A nanobody against ribosomal protein uL18

A phenylalanine on a loop of the large ribosomal subunit protein uL18, from Aquifex pyrophilus, lay among aromatic side chains of the nanobody designed against it. The rest of the site consisted of a group of β-strands and their neighbouring loops.

Target sequence: MPRLKTRREKRLRRHKRIRKKVFGTPERPRLCVYRSLNHFYAQIIDDTIGHTLVSASTLDPEFEKITGKRGGKSIKDAEVVAEIIARRALEKGIKKVVFDRGGFKYHGKIKAFADKCREMGLEF

Starting nanobody sequence: QLQLVESGGGLVQAGGSLRLSCTASGSINAWGWFRQGPGKEREFVAYINWDGGDTYYADSVKGRFTISRDNAKNTLYLQMNSLKSEDTAVYYCAARRSYFSSEYVWGKGTRVTVSS

Backbone model:
């Protein structure tokens, strides 16, 4: 008789199936983030042509207009970048995205950025 | 500097098969195949991420083309079956070095001609 699969084997298969896909299409472009020591960056990319559709960062002139400073690394600063990029995306008709956190854990600054983008109307 | 070298292009009859290869000189985050037909813009064909688990295909090639990679050889493959005259193009290997990069590094291309 064939041997039944173990609980561990079943769990590992389920884990693989829920792994997120990170490839941007025109219908669902890739929203990715990068943080450096003093700055936070975001881009929305169409990977089928290798082109940035929208971007925003803490070095953006609009960020400085909103916050009164150039640069930033706080949770609030990431939320301002999220407001900027989400608004710019919606103005171009981009509503659905796939989020690429680039190996950063989903908490703190990254989570706050993502939550704000959703509040602004992006779907992911 | 990351360099990509394609090979395996050639002349093939409609209904036939061909396998393209692309060898990379360095580390790759993700990579894929693009093509440019006569008088047309370059278009997406197939893409595979760094772990080989996620693949994406243009609708025009789904079911006929299979992308794969060999990590030991740092090589990307495109298996092309059931070729059509519309598949005639220069095929380019393209790679992304970082998840945050939008720009691809491009190979020089390999020509595929599908005859009737």
């Amino acid at each position: 008789m064939p041997r039944l699969k173990t609980r561990r084997e079943k769990r590992l298969r389920r884990h693989k199936r829920i792994r997120k896909k990170v490839f941007g299409t025109p219908e669902r472009p890739r929203l990715c983030v990068y943080r450096s020591l003093n700055h936070f960056y975001a881009q929305i990319i169409d990977d089928t042509i290798g082109h940035t559709l929208v971007s925003a960062s803490t070095l953006d002139p609009e960020f400085e207009k909103i916050t009164g400073k150039r640069g930033g690394k706080s949770i609030k600063d990431a939320e301002v970048v999220a407001e900027i990029i989400a608004r710019r995306a919606l103005e171009k008709g981009i509503k659905k995205v796939v989020f690429d956190r680039g190996g950063f854990k989903y908490h703190g600054k990254i989570k706050a950025f993502a939550d704000k983008c959703r509040e602004m109307g992006l779907e992911f | 500097q990351l360099q990509l070298v394609e090979s395996g292009g050639g002349l093939v009859q409609a209904g036939g098969s061909l396998r393209l290869s692309c060898t990379a000189s360095g580390s790759i985050n993700a990579w894929g195949w693009f093509r440019q037909g006569p008088g047309k813009e370059r278009e997406f064909v197939a893409y595979i991420n760094w772990d080989g688990g996620d693949t994406y295909y243009a609708d025009s090639v789904k079911g006929r083309f299979t992308i794969s990679r060999d990590n030991a050889k740092n090589t990307l493959y495109l298996q092309m079956n059931s070729l059509k005259s519309e598949d005639t193009a220069v095929y380019y290997c393209a790679a992304r070095r970082s998840y945050f990069s939008s720009e691809y590094v491009w190979g020089k291309g390999t020509r595929v001609t599908v005859s009737s």

All structures and outcomes described here were computed, and none was measured in an experiment. Residues are numbered sequentially along each chain, without an antibody numbering scheme.

In the starting model, that phenylalanine, target F23, met binder F44, Y47 and Y56, while binder F34 and F44 rested against target T48. The binder's third complementarity-determining region (CDR3) laid Y99 and F100 against the target's strands and reached target D47 through R96 and Y104. Each variant was made from the baseline, the best design up to that point, and compared with it.

1. The first variant combined F100→W and S102→A in CDR3. Binder F100 had lain against target C32, V33, Y34, Y41, A42 and Q43, with a backbone hydrogen bond to Q43, while S102 had touched target I45 and hydrogen-bonded to T52. With these substitutions, the complex was predicted to be more stable, and the variant became the baseline. W100 kept the same partners, and A102 retained only I45. The larger indole ring may have covered the strand surface more fully, although the gain could not be assigned to either substitution alone.

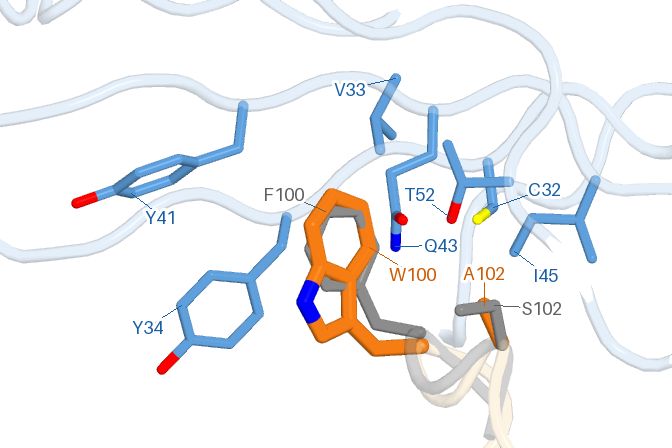
Binder F100→W and S102→A near target Y34, Y41, Q43, I45 and T52, with old side chains in gray, new ones in orange and target residues in blue. Throughout, dashed lines are the polar contacts of just the one model drawn; some don't hold up in repeat predictions, and the text doesn't count them.

2. Y99→E and W100→E put carboxylates in place of adjacent CDR3 rings. Binder Y99 had touched target C32, D100 and G102 and formed hydrogen bonds with R30 and V33, while W100 had covered the strands. Much looser binding was predicted, and the baseline was kept. The nanobody could no longer be placed reliably on the target. Short, charged side chains were probably poor replacements for broad aromatic surfaces, since burying a charge costs favorable interactions with water.

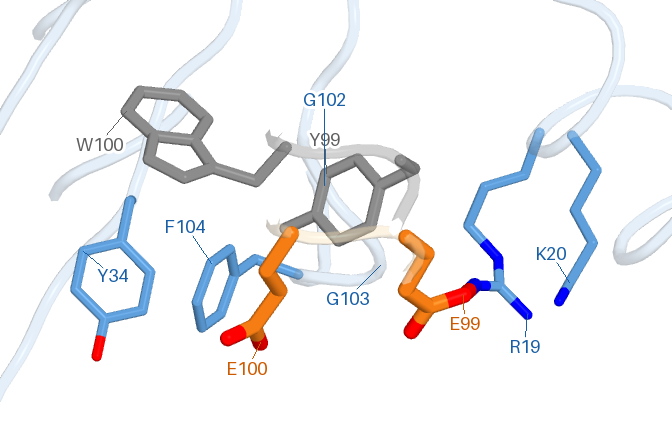
Binder Y99→E and W100→E, with the old binder laid onto the new pose, near target R19, K20, Y34 and F104.

3. R96→Q and E103→Y removed charges from CDR3. Binder R96 had formed a salt bridge with target D47 while lying near the like-charged R30, and E103 had only grazed target G50. The variant showed essentially unchanged predicted binding and was not adopted. Q96 hydrogen-bonded to target R19 and D47, Y103 brushed target G50 and H51, and contacts shifted around binder N49, D54 and Y99. The new hydrogen bonds and relief of repulsion may have offset the lost salt bridge.

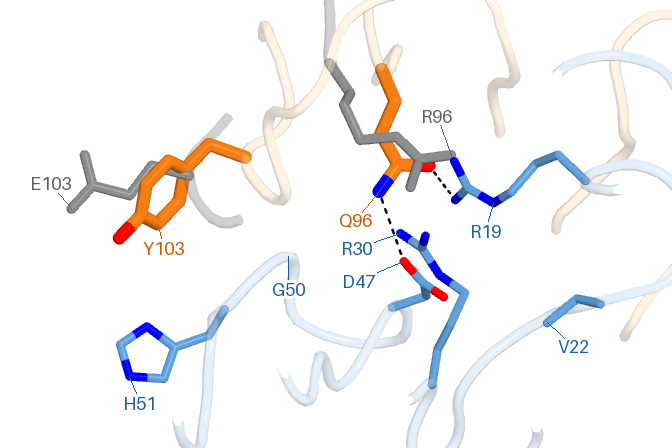
Binder R96→Q and E103→Y near target R19, R30, D47, G50 and H51.

4. Y104→L changed the end of CDR3, where the tyrosine had rested on target D47 and G50 and hydrogen-bonded to the D47 backbone. According to the model, the substitution likely diminished binding greatly, so the baseline stood. No dependable arrangement of the complex emerged. Leucine lacks both the flat ring and the hydroxyl of tyrosine, and either loss could have undermined the contact with this target loop.

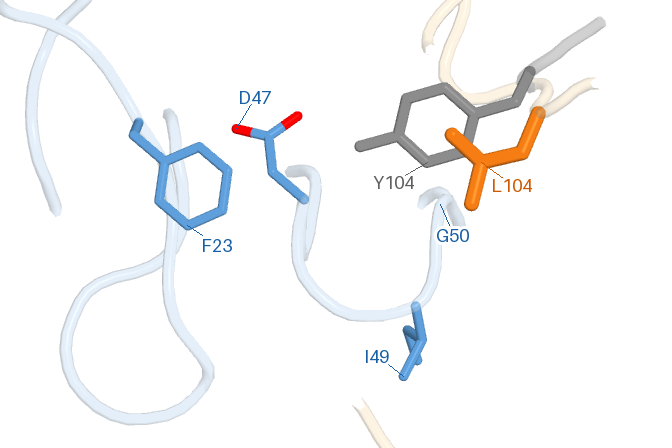
Binder Y104→L near target F23, D47, I49 and G50.

5. Y47→I and Y56→F altered the tyrosines flanking the binder's CDR2. Both had touched target F23, and Y56 had also reached T25. Against the baseline, the variant ranked about equally for predicted binding and was set aside. Both new side chains still met F23, and F56 touched target K21 in place of T25, while binder Y99 and Y104 lost a little packing. This suggested that F23 mainly needed nonpolar neighbours, with little contribution from the hydroxyls.

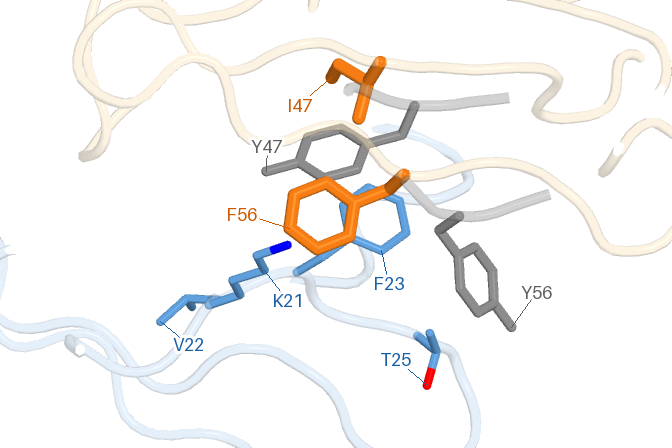
Binder Y47→I and Y56→F near target K21, V22, F23 and T25.

6. W100→I placed a branched aliphatic side chain where the binder's indole had spanned target C32 to Y34 and Y41 to Q43. With isoleucine, the complex was expected to be far less stable, and W100 was retained. The model found no convincing binding orientation. Hydrophobicity alone was apparently insufficient here, perhaps because isoleucine could not spread across the strands as a ring did.

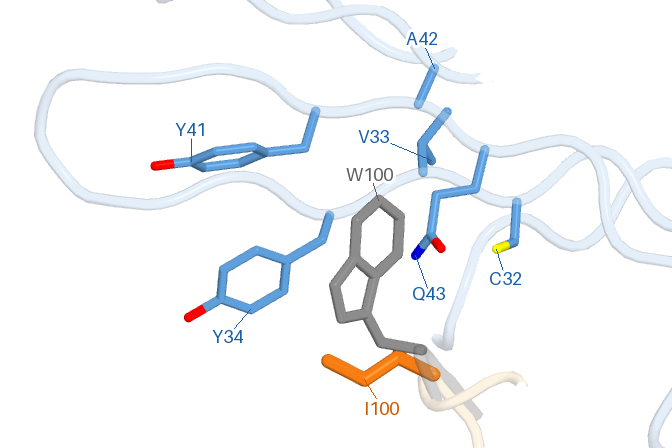
Binder W100→I near target C32, V33, Y34, Y41, A42 and Q43.

7. N29→Y enlarged a CDR1 residue that had made no consistent contact with the target. Slightly tighter binding was predicted, and the variant became the baseline. Y29 likewise found no steady partner, while binder D54 lost contact with target K21 and binder Y56 with target T25. The contacts did not explain the small gain.

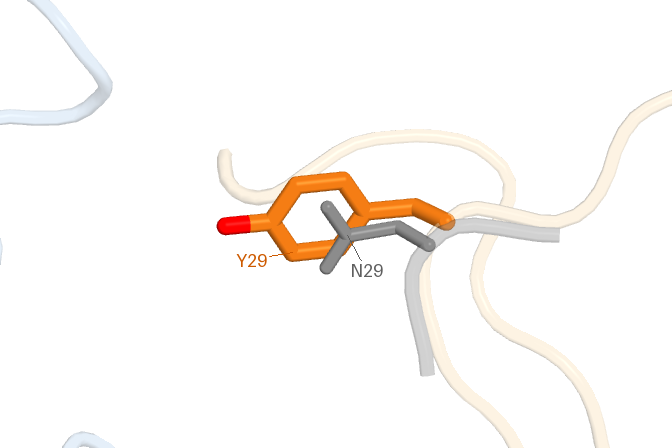
Binder N29→Y, with no target residue close enough to be drawn.

8. N49→K and G52→S changed CDR2 positions that had not steadily engaged the target. The variant showed better predicted binding and was carried forward as the baseline. K49 hydrogen-bonded to the backbone of target V22, and the backbone of binder T55 gained a hydrogen bond to target K21. S52 had no lasting contact. Lysine's reach offered a plausible explanation, but an effect of serine on loop flexibility could not be excluded.

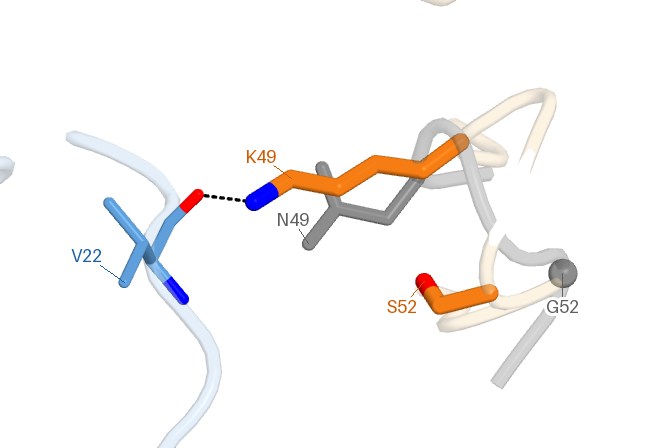
Binder N49→K and G52→S, shown with target V22.

9. W100→F and A102→S restored the original CDR3. Binder W100 had covered the strands around target Y34 and Y41, and A102 had touched target I45. The model indicated that the pair likely weakened binding, and the baseline was unchanged. S102 regained its hydrogen bond to target T52 and touched I45 and H51, but F100 missed target A42. Binder K49 lost its bond to target V22, although binder S52 and D54 now engaged target R17. The result agreed with the first variant and suggested that the added polar contacts did not compensate for a poorer fit.

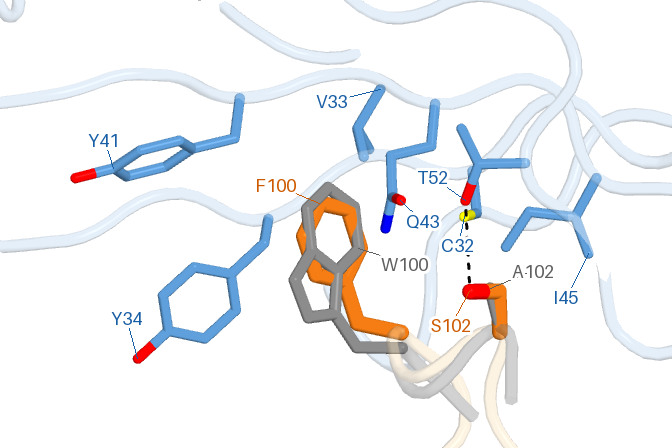
Binder W100→F and A102→S near target Y34, Y41, Q43, I45 and T52.

10. K49→R was paired with A102→S. The binder's lysine had bonded to the backbone of target V22, and its alanine had met target I45. Compared with the baseline, the variant ranked far lower for predicted binding and was discarded. Yet R49 kept the V22 bond and added a salt bridge to target D100, and S102 again bonded to target T52. Binder Y56 gained hydrogen bonds to the target backbone as binder T55 lost its bond to K21. These contacts did not account for so large a decline, and neither substitution was tested alone.

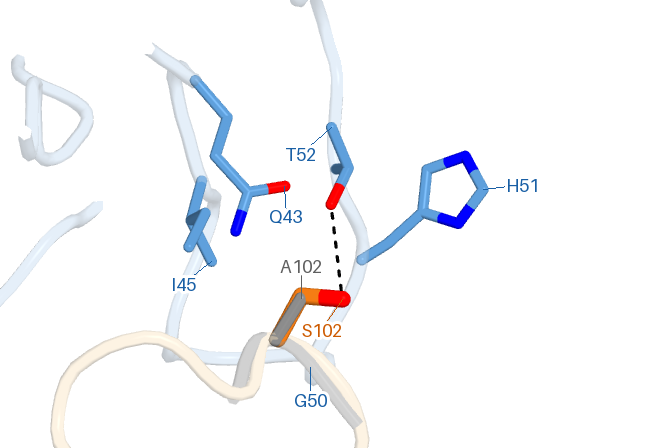
Binder A102→S near target Q43, I45, G50, H51 and T52.

11. Y47→M and W100→K replaced binder rings that had rested on target F23 and on the strands, respectively. With both in place, the modelled complex was much less stable, and the baseline was kept. Its geometry was too uncertain for contacts to be assigned. A charged, flexible residue at position 100 was the likelier cause, given the result with isoleucine there, though methionine may have contributed.

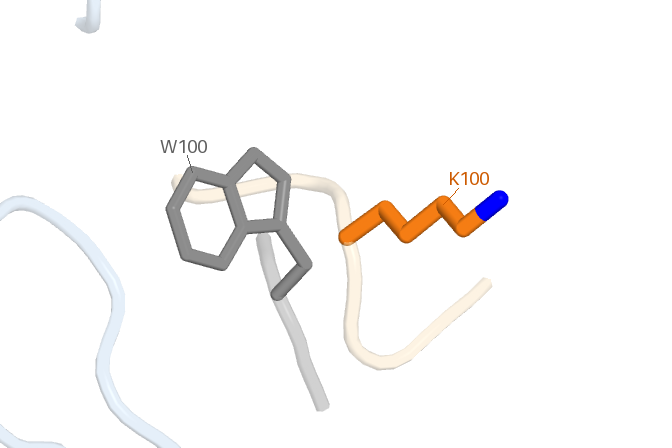
Binder W100→K, with the old binder laid onto the new pose and no target residue close enough to be drawn.

12. S101→A removed a hydroxyl from a CDR3 residue that had only brushed target R30. Slightly looser binding was predicted, so serine was retained. A101 remained at the margin of R30. Binder Y99 and Y104 gained some packing, but the hydrogen bonds from binder K49 and T55 to target V22 and K21 disappeared. A small shift in the nanobody's seating may have carried the effect to CDR2.

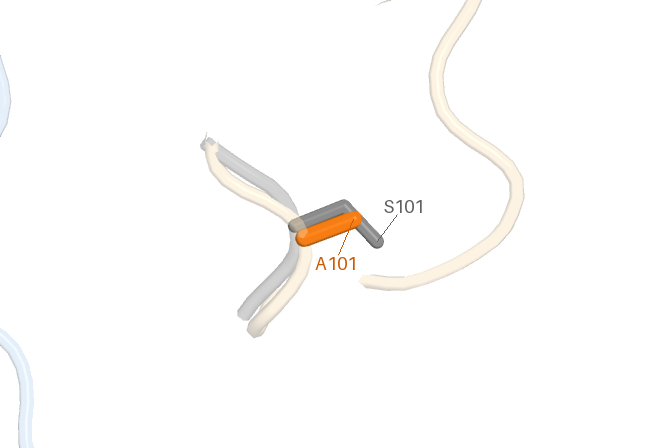
Binder S101→A, with no target residue close enough to be drawn.

13. Y99→D and Y104→L replaced both CDR3 tyrosines. Binder Y99 had hydrogen-bonded to target R30 and V33 and touched C32 and G102, while Y104 had engaged target D47 and G50. The variant showed much poorer predicted binding and was not kept. No trustworthy pose was obtained. Because Y104→L alone had already caused a large decline, the separate cost of aspartate at position 99 remained unknown.

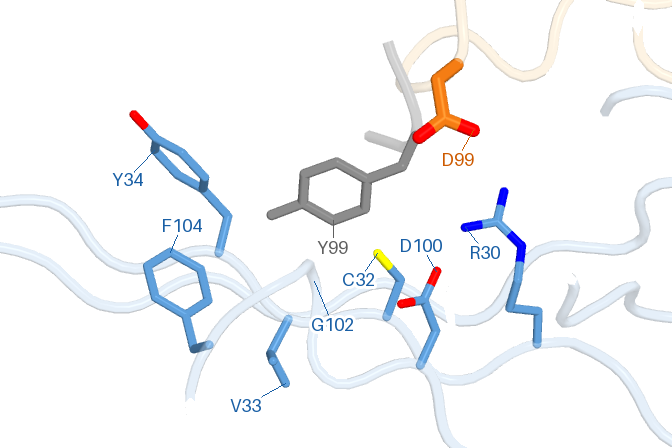
Binder Y99→D near target R30, C32, V33, D100 and G102.

14. Y56→L and R96→W affected separate parts of the interface. Binder Y56 had lain against target F23 and T25, and R96 had paired with target D47. By the model's estimate, the substitutions likely reduced binding sharply, and the baseline stood. The nanobody's position was left unresolved. Since glutamine had been tolerated at position 96, tryptophan's bulk seemed a better explanation than the lost charge, but losing the ring at position 56 could also have mattered.

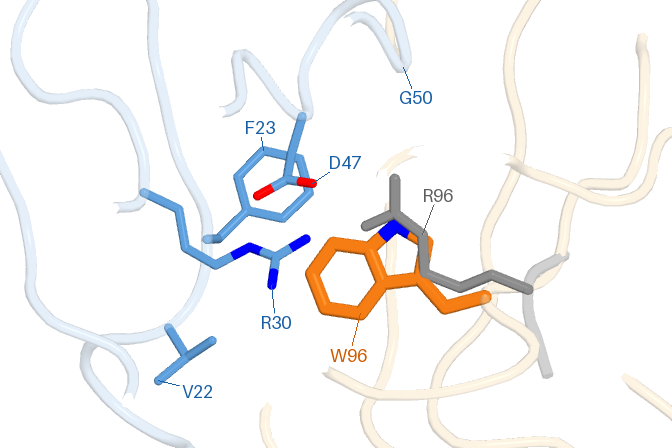
Binder R96→W near target V22, F23, R30, D47 and G50.

15. E103→L made a CDR3 residue nonpolar where the glutamate had scarcely reached target G50. Set against the baseline, the variant ranked about the same for predicted binding and was not adopted. L103 was equally peripheral, although binder D54 and A102 gained contacts with target K21 and H51, respectively. As with tyrosine earlier, the side chain probably buried too little surface to matter.

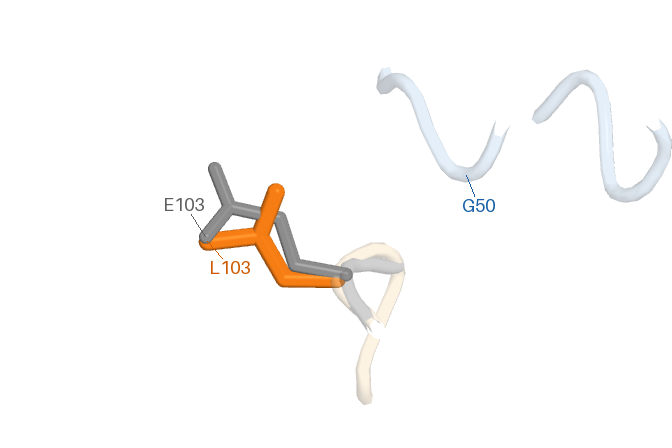
Binder E103→L near target G50.

The best design was variant 8, which carried N29→Y, N49→K, G52→S, F100→W and S102→A. Its predicted binding was far better than that of the starting nanobody, and its interface was modelled with confidence.

Final nanobody sequence: QLQLVESGGGLVQAGGSLRLSCTASGSIYAWGWFRQGPGKEREFVAYIKWDSGDTYYADSVKGRFTISRDNAKNTLYLQMNSLKSEDTAVYYCAARRSYWSAEYVWGKGTRVTVSS

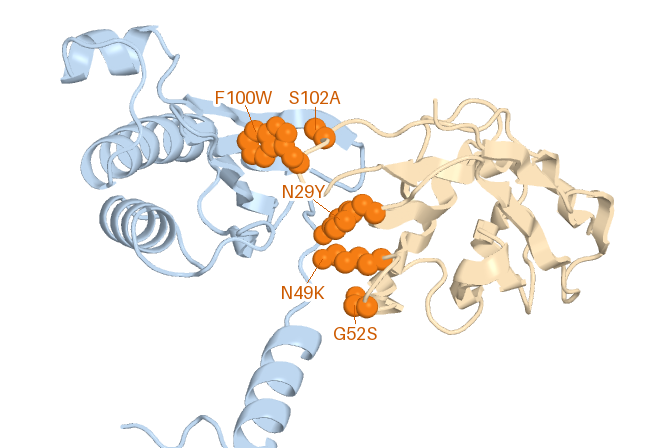
The whole final complex, with the target in pale blue, the binder in pale orange and side chains that differ from the start as orange spheres.

Taken together, the predictions favored a binder that gripped uL18 with an aromatic CDR3. The clearest needs were a large ring at binder position 100, over the target strands bearing Y34 and Y41, and tyrosine at position 104, against target D47 and G50. Tryptophan at 100 with alanine at 102 was preferred to phenylalanine with serine. Binder Y99 appeared worth keeping for its packing and hydrogen bonds, although it was never changed alone.

Around target F23, the predictions favored nonpolar cover, accepting isoleucine at binder position 47 together with phenylalanine at 56. They also favored binder K49, which reached the target backbone, in combination with S52, and slightly preferred Y29 and S101. Position 103 was permissive, and position 96 accepted arginine or glutamine opposite target D47. The changes to avoid were aliphatic or charged replacements for the CDR3 rings, K49→R together with A102→S, and Y56→L together with R96→W.